# A minibinder against an Actinophytocola anti-sigma factor antagonist

A cysteine at the start of a helix marks this site on an anti-sigma factor antagonist from Actinophytocola. Around it lie hydrophobic side chains, two acidic loop residues and an arginine.

Target sequence: MADALRRRPLLDVGVRPVGDGVALVTVSGEVDIATVPSLRAVLLPQAADHAVRLLVCDLSRVTFFGCSGVTALLDANAALTARGARLRLVAQTHAVLRPLAVTGMLSVLPVSSDVRGTLF

Starting binder, 90 residues: MKRIYESKIVGPNIEISIEAKSEKEFKKKMKKAKKKLKKKLPKKNVKEVEKAVKKFLKHTKLFPGAELASRLRLPEIGLIVDFESYPEED

Predicted starting complex, target first:
Amino acid sequence: MADALRRRPLLDVGVRPVGDGVALVTVSGEVDIATVPSLRAVLLPQAADHAVRLLVCDLSRVTFFGCSGVTALLDANAALTARGARLRLVAQTHAVLRPLAVTGMLSVLPVSSDVRGTLF
Amino acid sequence: MKRIYESKIVGPNIEISIEAKSEKEFKKKMKKAKKKLKKKLPKKNVKEVEKAVKKFLKHTKLFPGAELASRLRLPEIGLIVDFESYPEED
């Protein structure tokens, strides 16, 4: 009984259209080796969707972001930029910013501290 | 470039720490850890650890100058496997 309530998902990924070719992906929890397939299952179809001109990935609720997450973002970015679309990230925490910084990805992936600044 | 490889495996009656100064040494120590895990975990979970090791090592080649961290967390069996790797300075 109590054990079932303790088995919530480690990663939650949502997606919604915002209009004008903008899609918002929201991510909460831990992006690790076991959970990154769930992130990719949402992120990559959005990156391949020709109706999406701007994909905003909000990582502000992510509590662990491993190198599997970095490669998932790079794959999405490559798919978007290949067709003239863009990827923007929202992140403020050390848990996300440090992996991006140490892999050199802050110079490649535009990052904002506020989702409102990325929706245009 | 020479890299340090570290892993910590924690679970019920499981605590294994690995430190290695090469990928080859890391794989060898991880094989020993896998033998211990096979005695305590279902086969499918040991295979998940094996896949996680391979994916982590692939990432260390993709970002050879970077400090990298990765994790496999399997809450149903209470297992956490952390990986870290970073370049050895000189």

All structures and changes in binding described here are computed, not measured. Replacements are always in the binder, and three-letter names such as Cys67 denote target residues unless assigned to the binder. Each mutant is built on and compared with the current lead, initially the starting design.

## Phenylalanine 63 to valine

Phenylalanine 63, in a loop, rests against Thr71, Leu74 and Thr103. Once it becomes valine, the predicted interaction is severely undermined. No reliable bound arrangement emerges, probably because valine is too short to span the surface the ring covers.

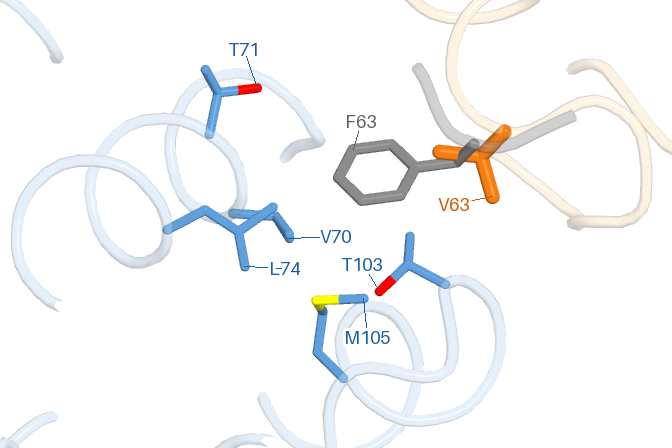
Phenylalanine 63 (gray) to valine (orange), with target residues in blue, including Thr71, Leu74 and Thr103. Here and below, any dashes link polar atoms that lie close in one sampled model; a bond that most other predictions lack is treated as absent in the text.

## Alanine 52 to valine and leucine 62 to isoleucine

In the second helix, alanine 52 contacts Ile33 and leucine 62 grazes Thr71. The complex bearing valine and isoleucine here is likely looser than the current lead's. Both contacts persist and Ile33 gains neighbors, but the binder's Arg71 and Arg73 lose contacts with Asp32. Either replacement could be responsible.

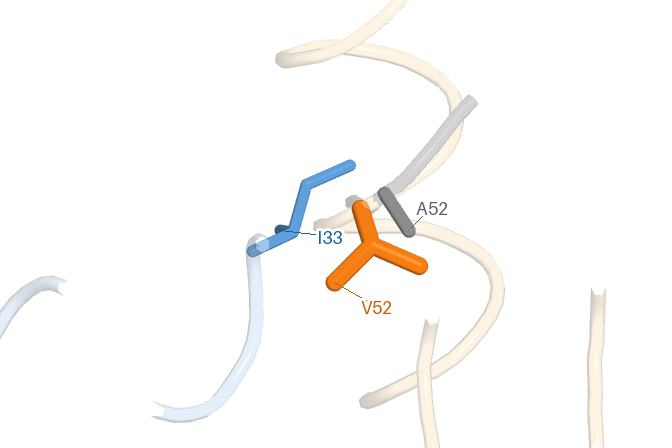
Alanine 52 to valine, beside Ile33.

## Glutamate 67 to leucine

Glutamate 67, in a loop, forms a salt bridge with Arg98. Leucine in its place gives a much worse predicted binder. The mutant has no dependable placement, perhaps because a hydrophobic side chain is ill suited to this charged neighborhood.

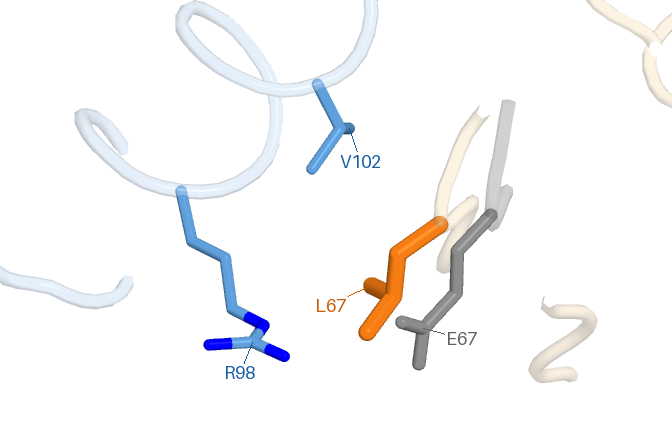
Glutamate 67 to leucine, with Arg98 and Val102.

## Histidine 59 to glutamine

Histidine 59, in the second helix, lies against Cys67 and Ser68. It is changed to glutamine, and the binder's modelled grip is thereby loosened. The binding geometry becomes uncertain, suggesting that a flexible amide cannot supply the packing of a flat ring.

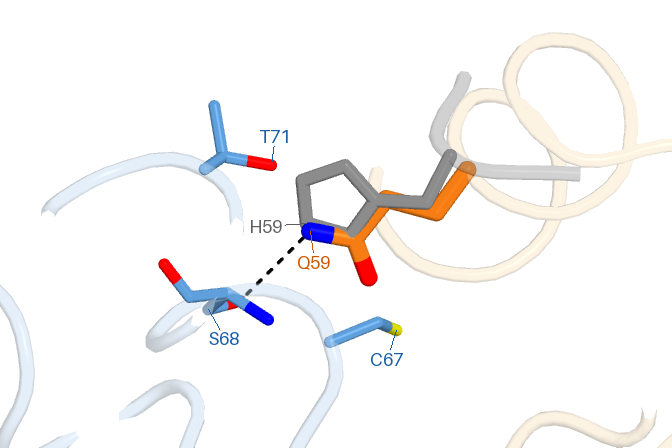
Histidine 59 to glutamine, near Cys67, Ser68 and Thr71.

## Phenylalanine 83 to leucine

Phenylalanine 83, on the fourth strand, packs against Ile33. The leucine variant is predicted to bind the target worse. Leucine only skims Ile33, and the binder's Arg71 and Arg73 lose contacts with Asp32, so the larger ring may help seat this whole target loop.

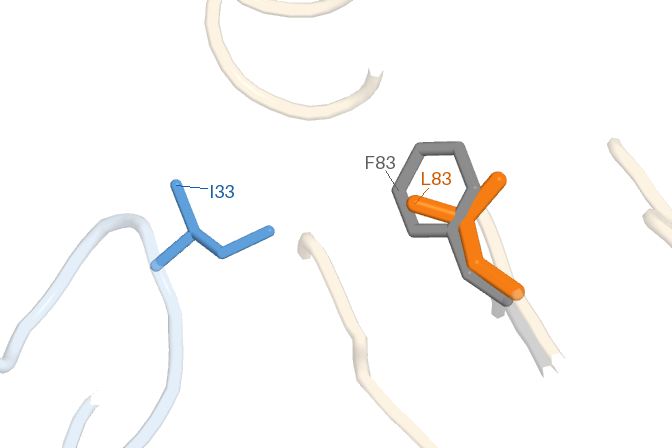
Phenylalanine 83 to leucine, beside Ile33.

## Leucine 72 to lysine

Leucine 72, on the third strand, touches Ala34. Once lysine is introduced, the computed interaction is greatly weakened. No convincing complex forms, plausibly because a charge is costly to bury against a methyl group.

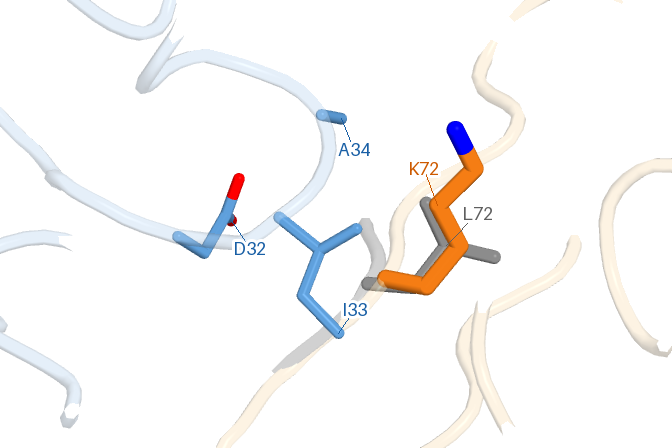
Leucine 72 to lysine, with Asp32, Ile33 and Ala34.

## Alanine 66 to serine and arginine 71 to asparagine

Alanine 66, in a loop, brushes Val102 and Thr103. Arginine 71, on the third strand, pairs with Glu30, lies against Asp32 and Phe64, and shares a backbone hydrogen bond with Ile33. With serine and asparagine respectively, the complex is likely far looser. Its arrangement is unresolved, and although the missing positive charge is suspect, the two effects cannot be separated.

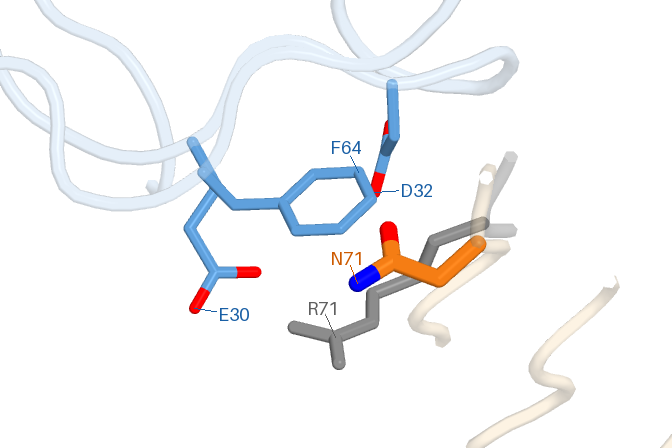
Arginine 71 to asparagine, with Glu30, Asp32 and Phe64.

## Arginine 71 to valine

Arginine 71, the partner of Glu30, is now replaced alone. Valine here makes a far worse predicted binder, with no well-defined position on the target. Valine suits strands, but like asparagine it lacks the reach and charge that this acidic patch seems to need.

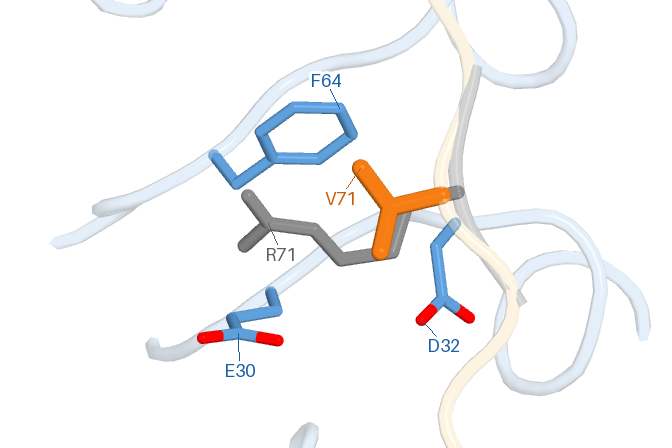
Arginine 71 to valine, laid onto the current lead's pose near Glu30, Asp32 and Phe64.

## Alanine 69 to glutamine

Alanine 69, on the third strand, makes a backbone hydrogen bond with Cys67. The binder is altered to carry glutamine, and its predicted grip is tightened. Glutamine keeps that bond, packs against Phe64 and hydrogen-bonds to the Phe65 backbone, apparently using surface that alanine cannot reach. This mutant becomes the current lead.

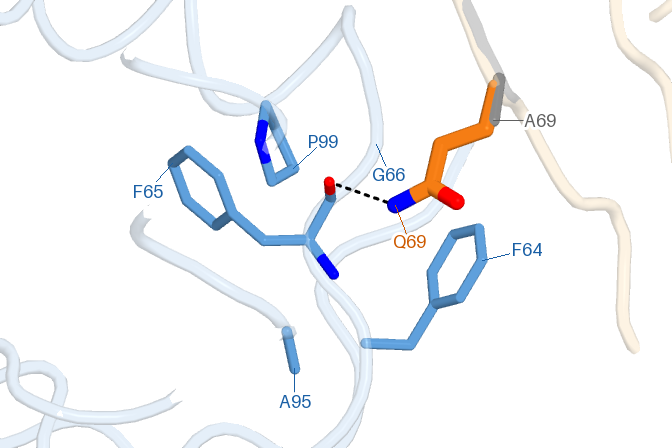
Alanine 69 to glutamine, near Phe64, Phe65 and Gly66.

## Serine 70 to phenylalanine and leucine 72 to valine

On the same strand, serine 70 lightly touches Ile33, Phe64 and Cys67, while leucine 72 contacts Ala34. The phenylalanine and valine variant is expected to bind far worse. No trustworthy complex is found. The ring may crowd a narrow space, or valine may be too short to replace leucine.

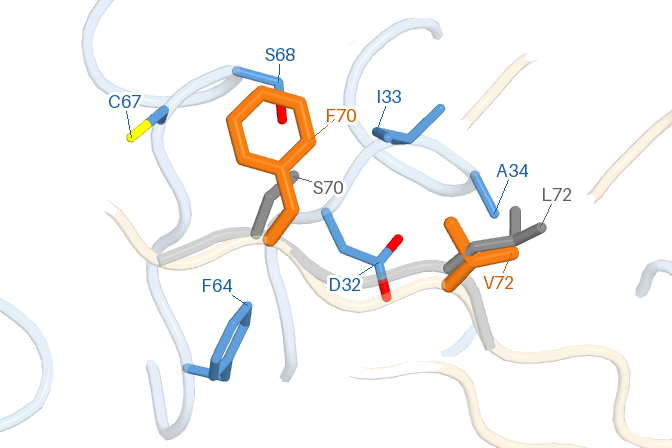
Serine 70 to phenylalanine and leucine 72 to valine, with Ile33, Ala34, Phe64 and Cys67.

## Glutamate 76 to aspartate

In the current lead, loop residue glutamate 76 forms a salt bridge with Arg7. Once it is shortened to aspartate, the predicted interaction is roughly preserved. Aspartate makes no lasting contact, so this bridge near the target's N-terminus probably contributes little. Glutamate is retained.

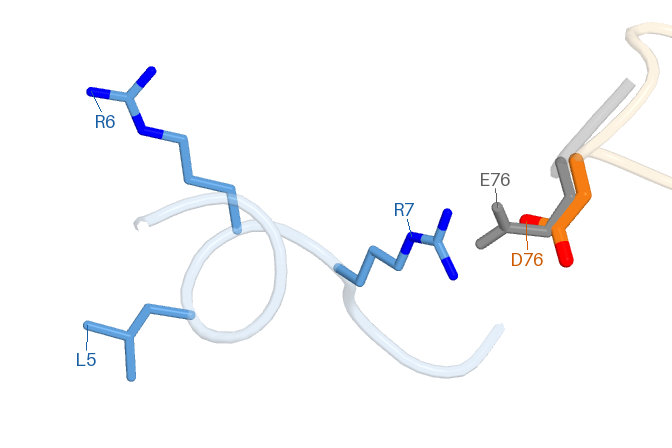
Glutamate 76 to aspartate, near Leu5, Arg6 and Arg7.

## Alanine 66 to aspartate

Alanine 66 now sits against Thr103. The complex bearing aspartate is likely looser than the current lead's. Aspartate still contacts Thr103, but the binder's Phe63 no longer does, suggesting that the larger, charged group disturbs nearby packing.

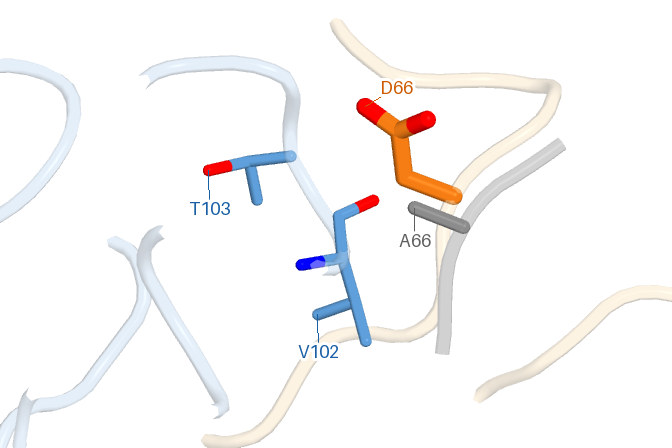
Alanine 66 to aspartate, with Val102 and Thr103.

## Alanine 66 to glycine

The same alanine loses the methyl group beside Thr103. With glycine, predicted binding is about unchanged. Glycine just grazes Val102, while the binder's Phe63 reaches Met105 and its Glu67 gains packing and a backbone hydrogen bond with Val102. These contacts may offset the loss. Alanine is retained.

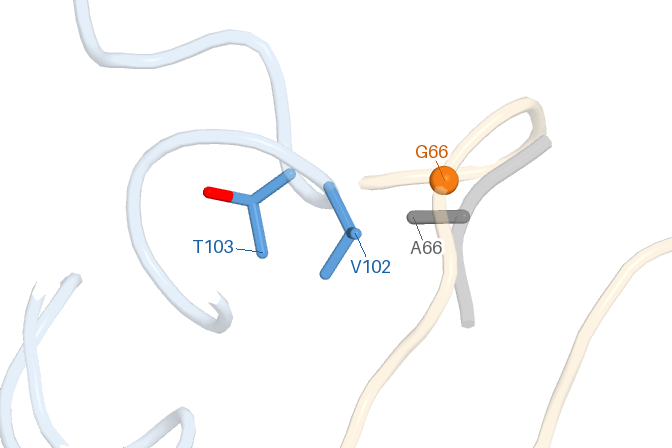
Alanine 66 to glycine, with Val102 and Thr103.

## Phenylalanine 83 to histidine

The binder is altered by exchanging phenylalanine 83, which covers Ile33, for histidine. Its computed grip is loosened. Histidine holds no steady contact with the target. Taken with the leucine mutant, this suggests that both size and hydrophobicity matter here.

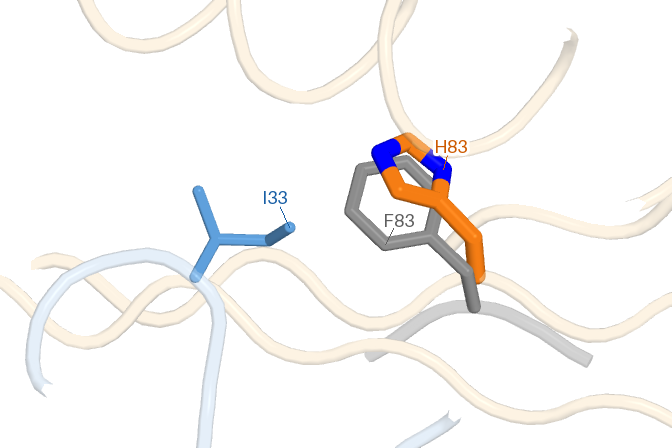
Phenylalanine 83 to histidine, beside Ile33.

## Leucine 62 to alanine and glutamine 69 to leucine

Leucine 62 skims Thr71, and glutamine 69 engages Phe64 and the backbones of Phe65 and Cys67. The variant with alanine 62 and leucine 69 is predicted to bind worse. Alanine loses contact, leucine keeps only the Cys67 bond, and the binder's Phe63 leaves Thr71. Packing thins in two places, so neither replacement can be singled out.

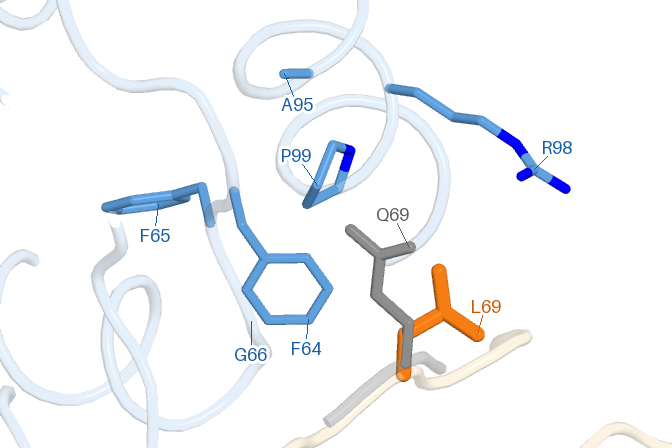
Glutamine 69 to leucine, near Phe64, Phe65 and Gly66.

## Glutamine 69 to isoleucine and aspartate 82 to serine

Glutamine 69 again starts against Phe64, Phe65 and Cys67, whereas aspartate 82, on the fourth strand, has no steady target partner. Once isoleucine and serine take their places, the predicted interaction is strengthened.

Isoleucine gives up the Phe65 bond but keeps the Phe64 packing and the Cys67 backbone bond. Serine makes no lasting contact, and the binder's Arg71 adds packing with Glu30 and a salt bridge with Asp32. A β-branched residue may steady the strand, or removing a negative charge may favor this acidic site. Both replacements pass into the current lead.

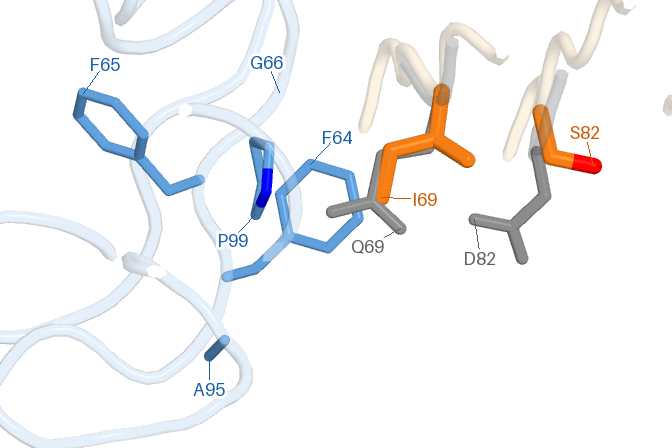
Glutamine 69 to isoleucine and aspartate 82 to serine, with Phe64, Phe65 and Gly66.

## Arginine 71 to valine and arginine 73 to methionine

Arginine 71 now bridges Glu30 and Asp32. Arginine 73 also pairs with Glu30, contacts Leu10 and hydrogen-bonds through its backbone to Asp32. The complex bearing valine and methionine is likely much looser, and its geometry is indeterminate. Both positive charges facing the acids are gone, but valine 71 alone was already very damaging, so the cost of methionine is unknown.

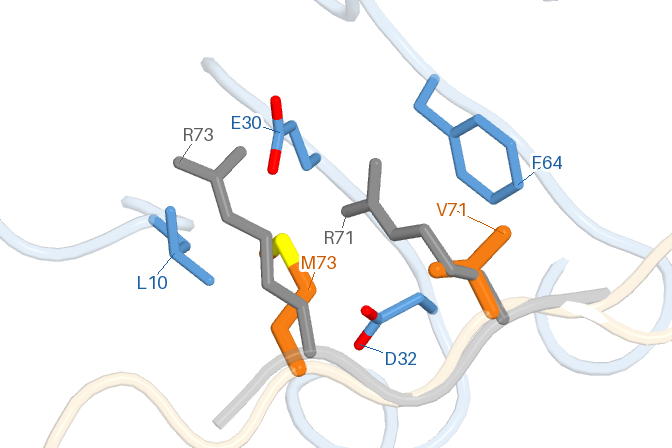
Arginine 71 to valine and arginine 73 to methionine, laid onto the current lead's pose near Leu10, Glu30, Asp32 and Phe64.

## Serine 70 to aspartate

Serine 70 makes only glancing contact with Ile33, Phe64 and Cys67. Aspartate here gives a much better predicted binder.

It hydrogen-bonds to the backbones of Ile33 and Ser68 and to the Ser68 side chain, and packs against Ile33, Gly66 and Cys67. Ser68 lies in the first turn of a helix, where backbone NH groups lack partners, so the carboxylate probably caps that helix while also holding the adjacent loop. The binder's Phe56 gains contact with Cys67 and its His59 hydrogen-bonds to Thr71, although its Phe63 and Arg71 shed some packing. This mutant becomes the current lead.

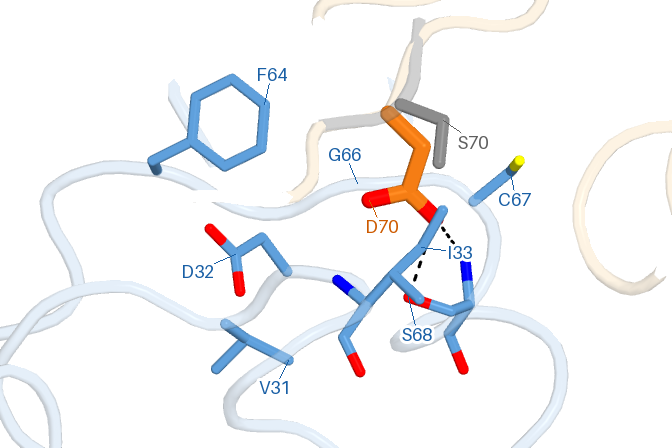
Serine 70 to aspartate, among Ile33, Gly66, Cys67 and Ser68.

## Glutamate 67 to arginine

The binder is altered by turning glutamate 67, the partner of Arg98, into arginine. Its modelled grip stays about as it was. The salt bridge disappears and arginine merely brushes Val102, so the bridge seems dispensable in this design. The earlier loss with leucine may reflect its hydrophobicity, or that lead's less developed interface. Glutamate is retained.

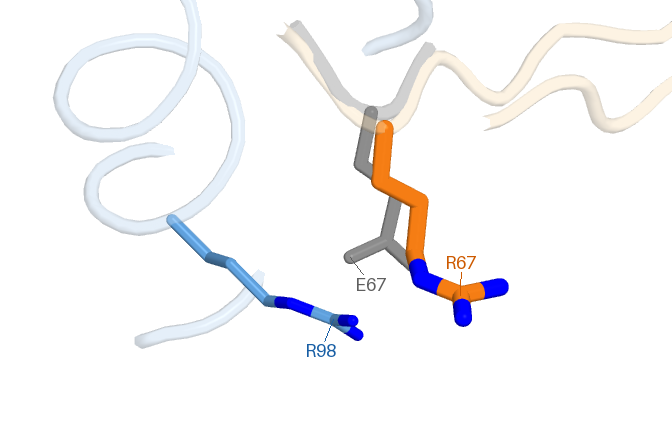
Glutamate 67 to arginine, beside Arg98.

## What this target wants from a binder

The best design carries isoleucine 69, aspartate 70 and serine 82. It is predicted to bind far better than the starting design, with a confidently modelled interface.

Final sequence: MKRIYESKIVGPNIEISIEAKSEKEFKKKMKKAKKKLKKKLPKKNVKEVEKAVKKFLKHTKLFPGAELIDRLRLPEIGLIVSFESYPEED

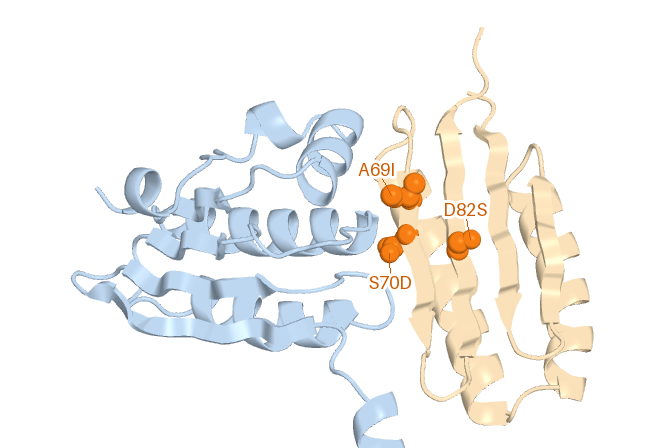
The final complex, with the target pale blue, the binder pale orange and side chains that differ from the start as orange spheres.

The predictions favor an interface centered on the binder's third strand. Position 69 does well with a side chain that reaches Phe64, and position 70 with aspartate bonded to Ile33 and Ser68. Arginine 71 supplies length and charge for Glu30 and Asp32, joined by arginine 73, whose separate contribution is untested. Leucine 72 provides hydrophobic cover for Ile33 and Ala34.

Around this strand, the predictions favor rings: histidine 59 against Cys67, Ser68 and Thr71, phenylalanine 63 against Leu74 and Thr103, and phenylalanine 83 against Ile33. The salt bridges to Arg7 and Arg98 appear less important. The changes to avoid, on these predictions, are shrinking or replacing those rings, putting a short neutral residue at 71, introducing aspartate at 66 or lysine at 72, and placing leucine at 67.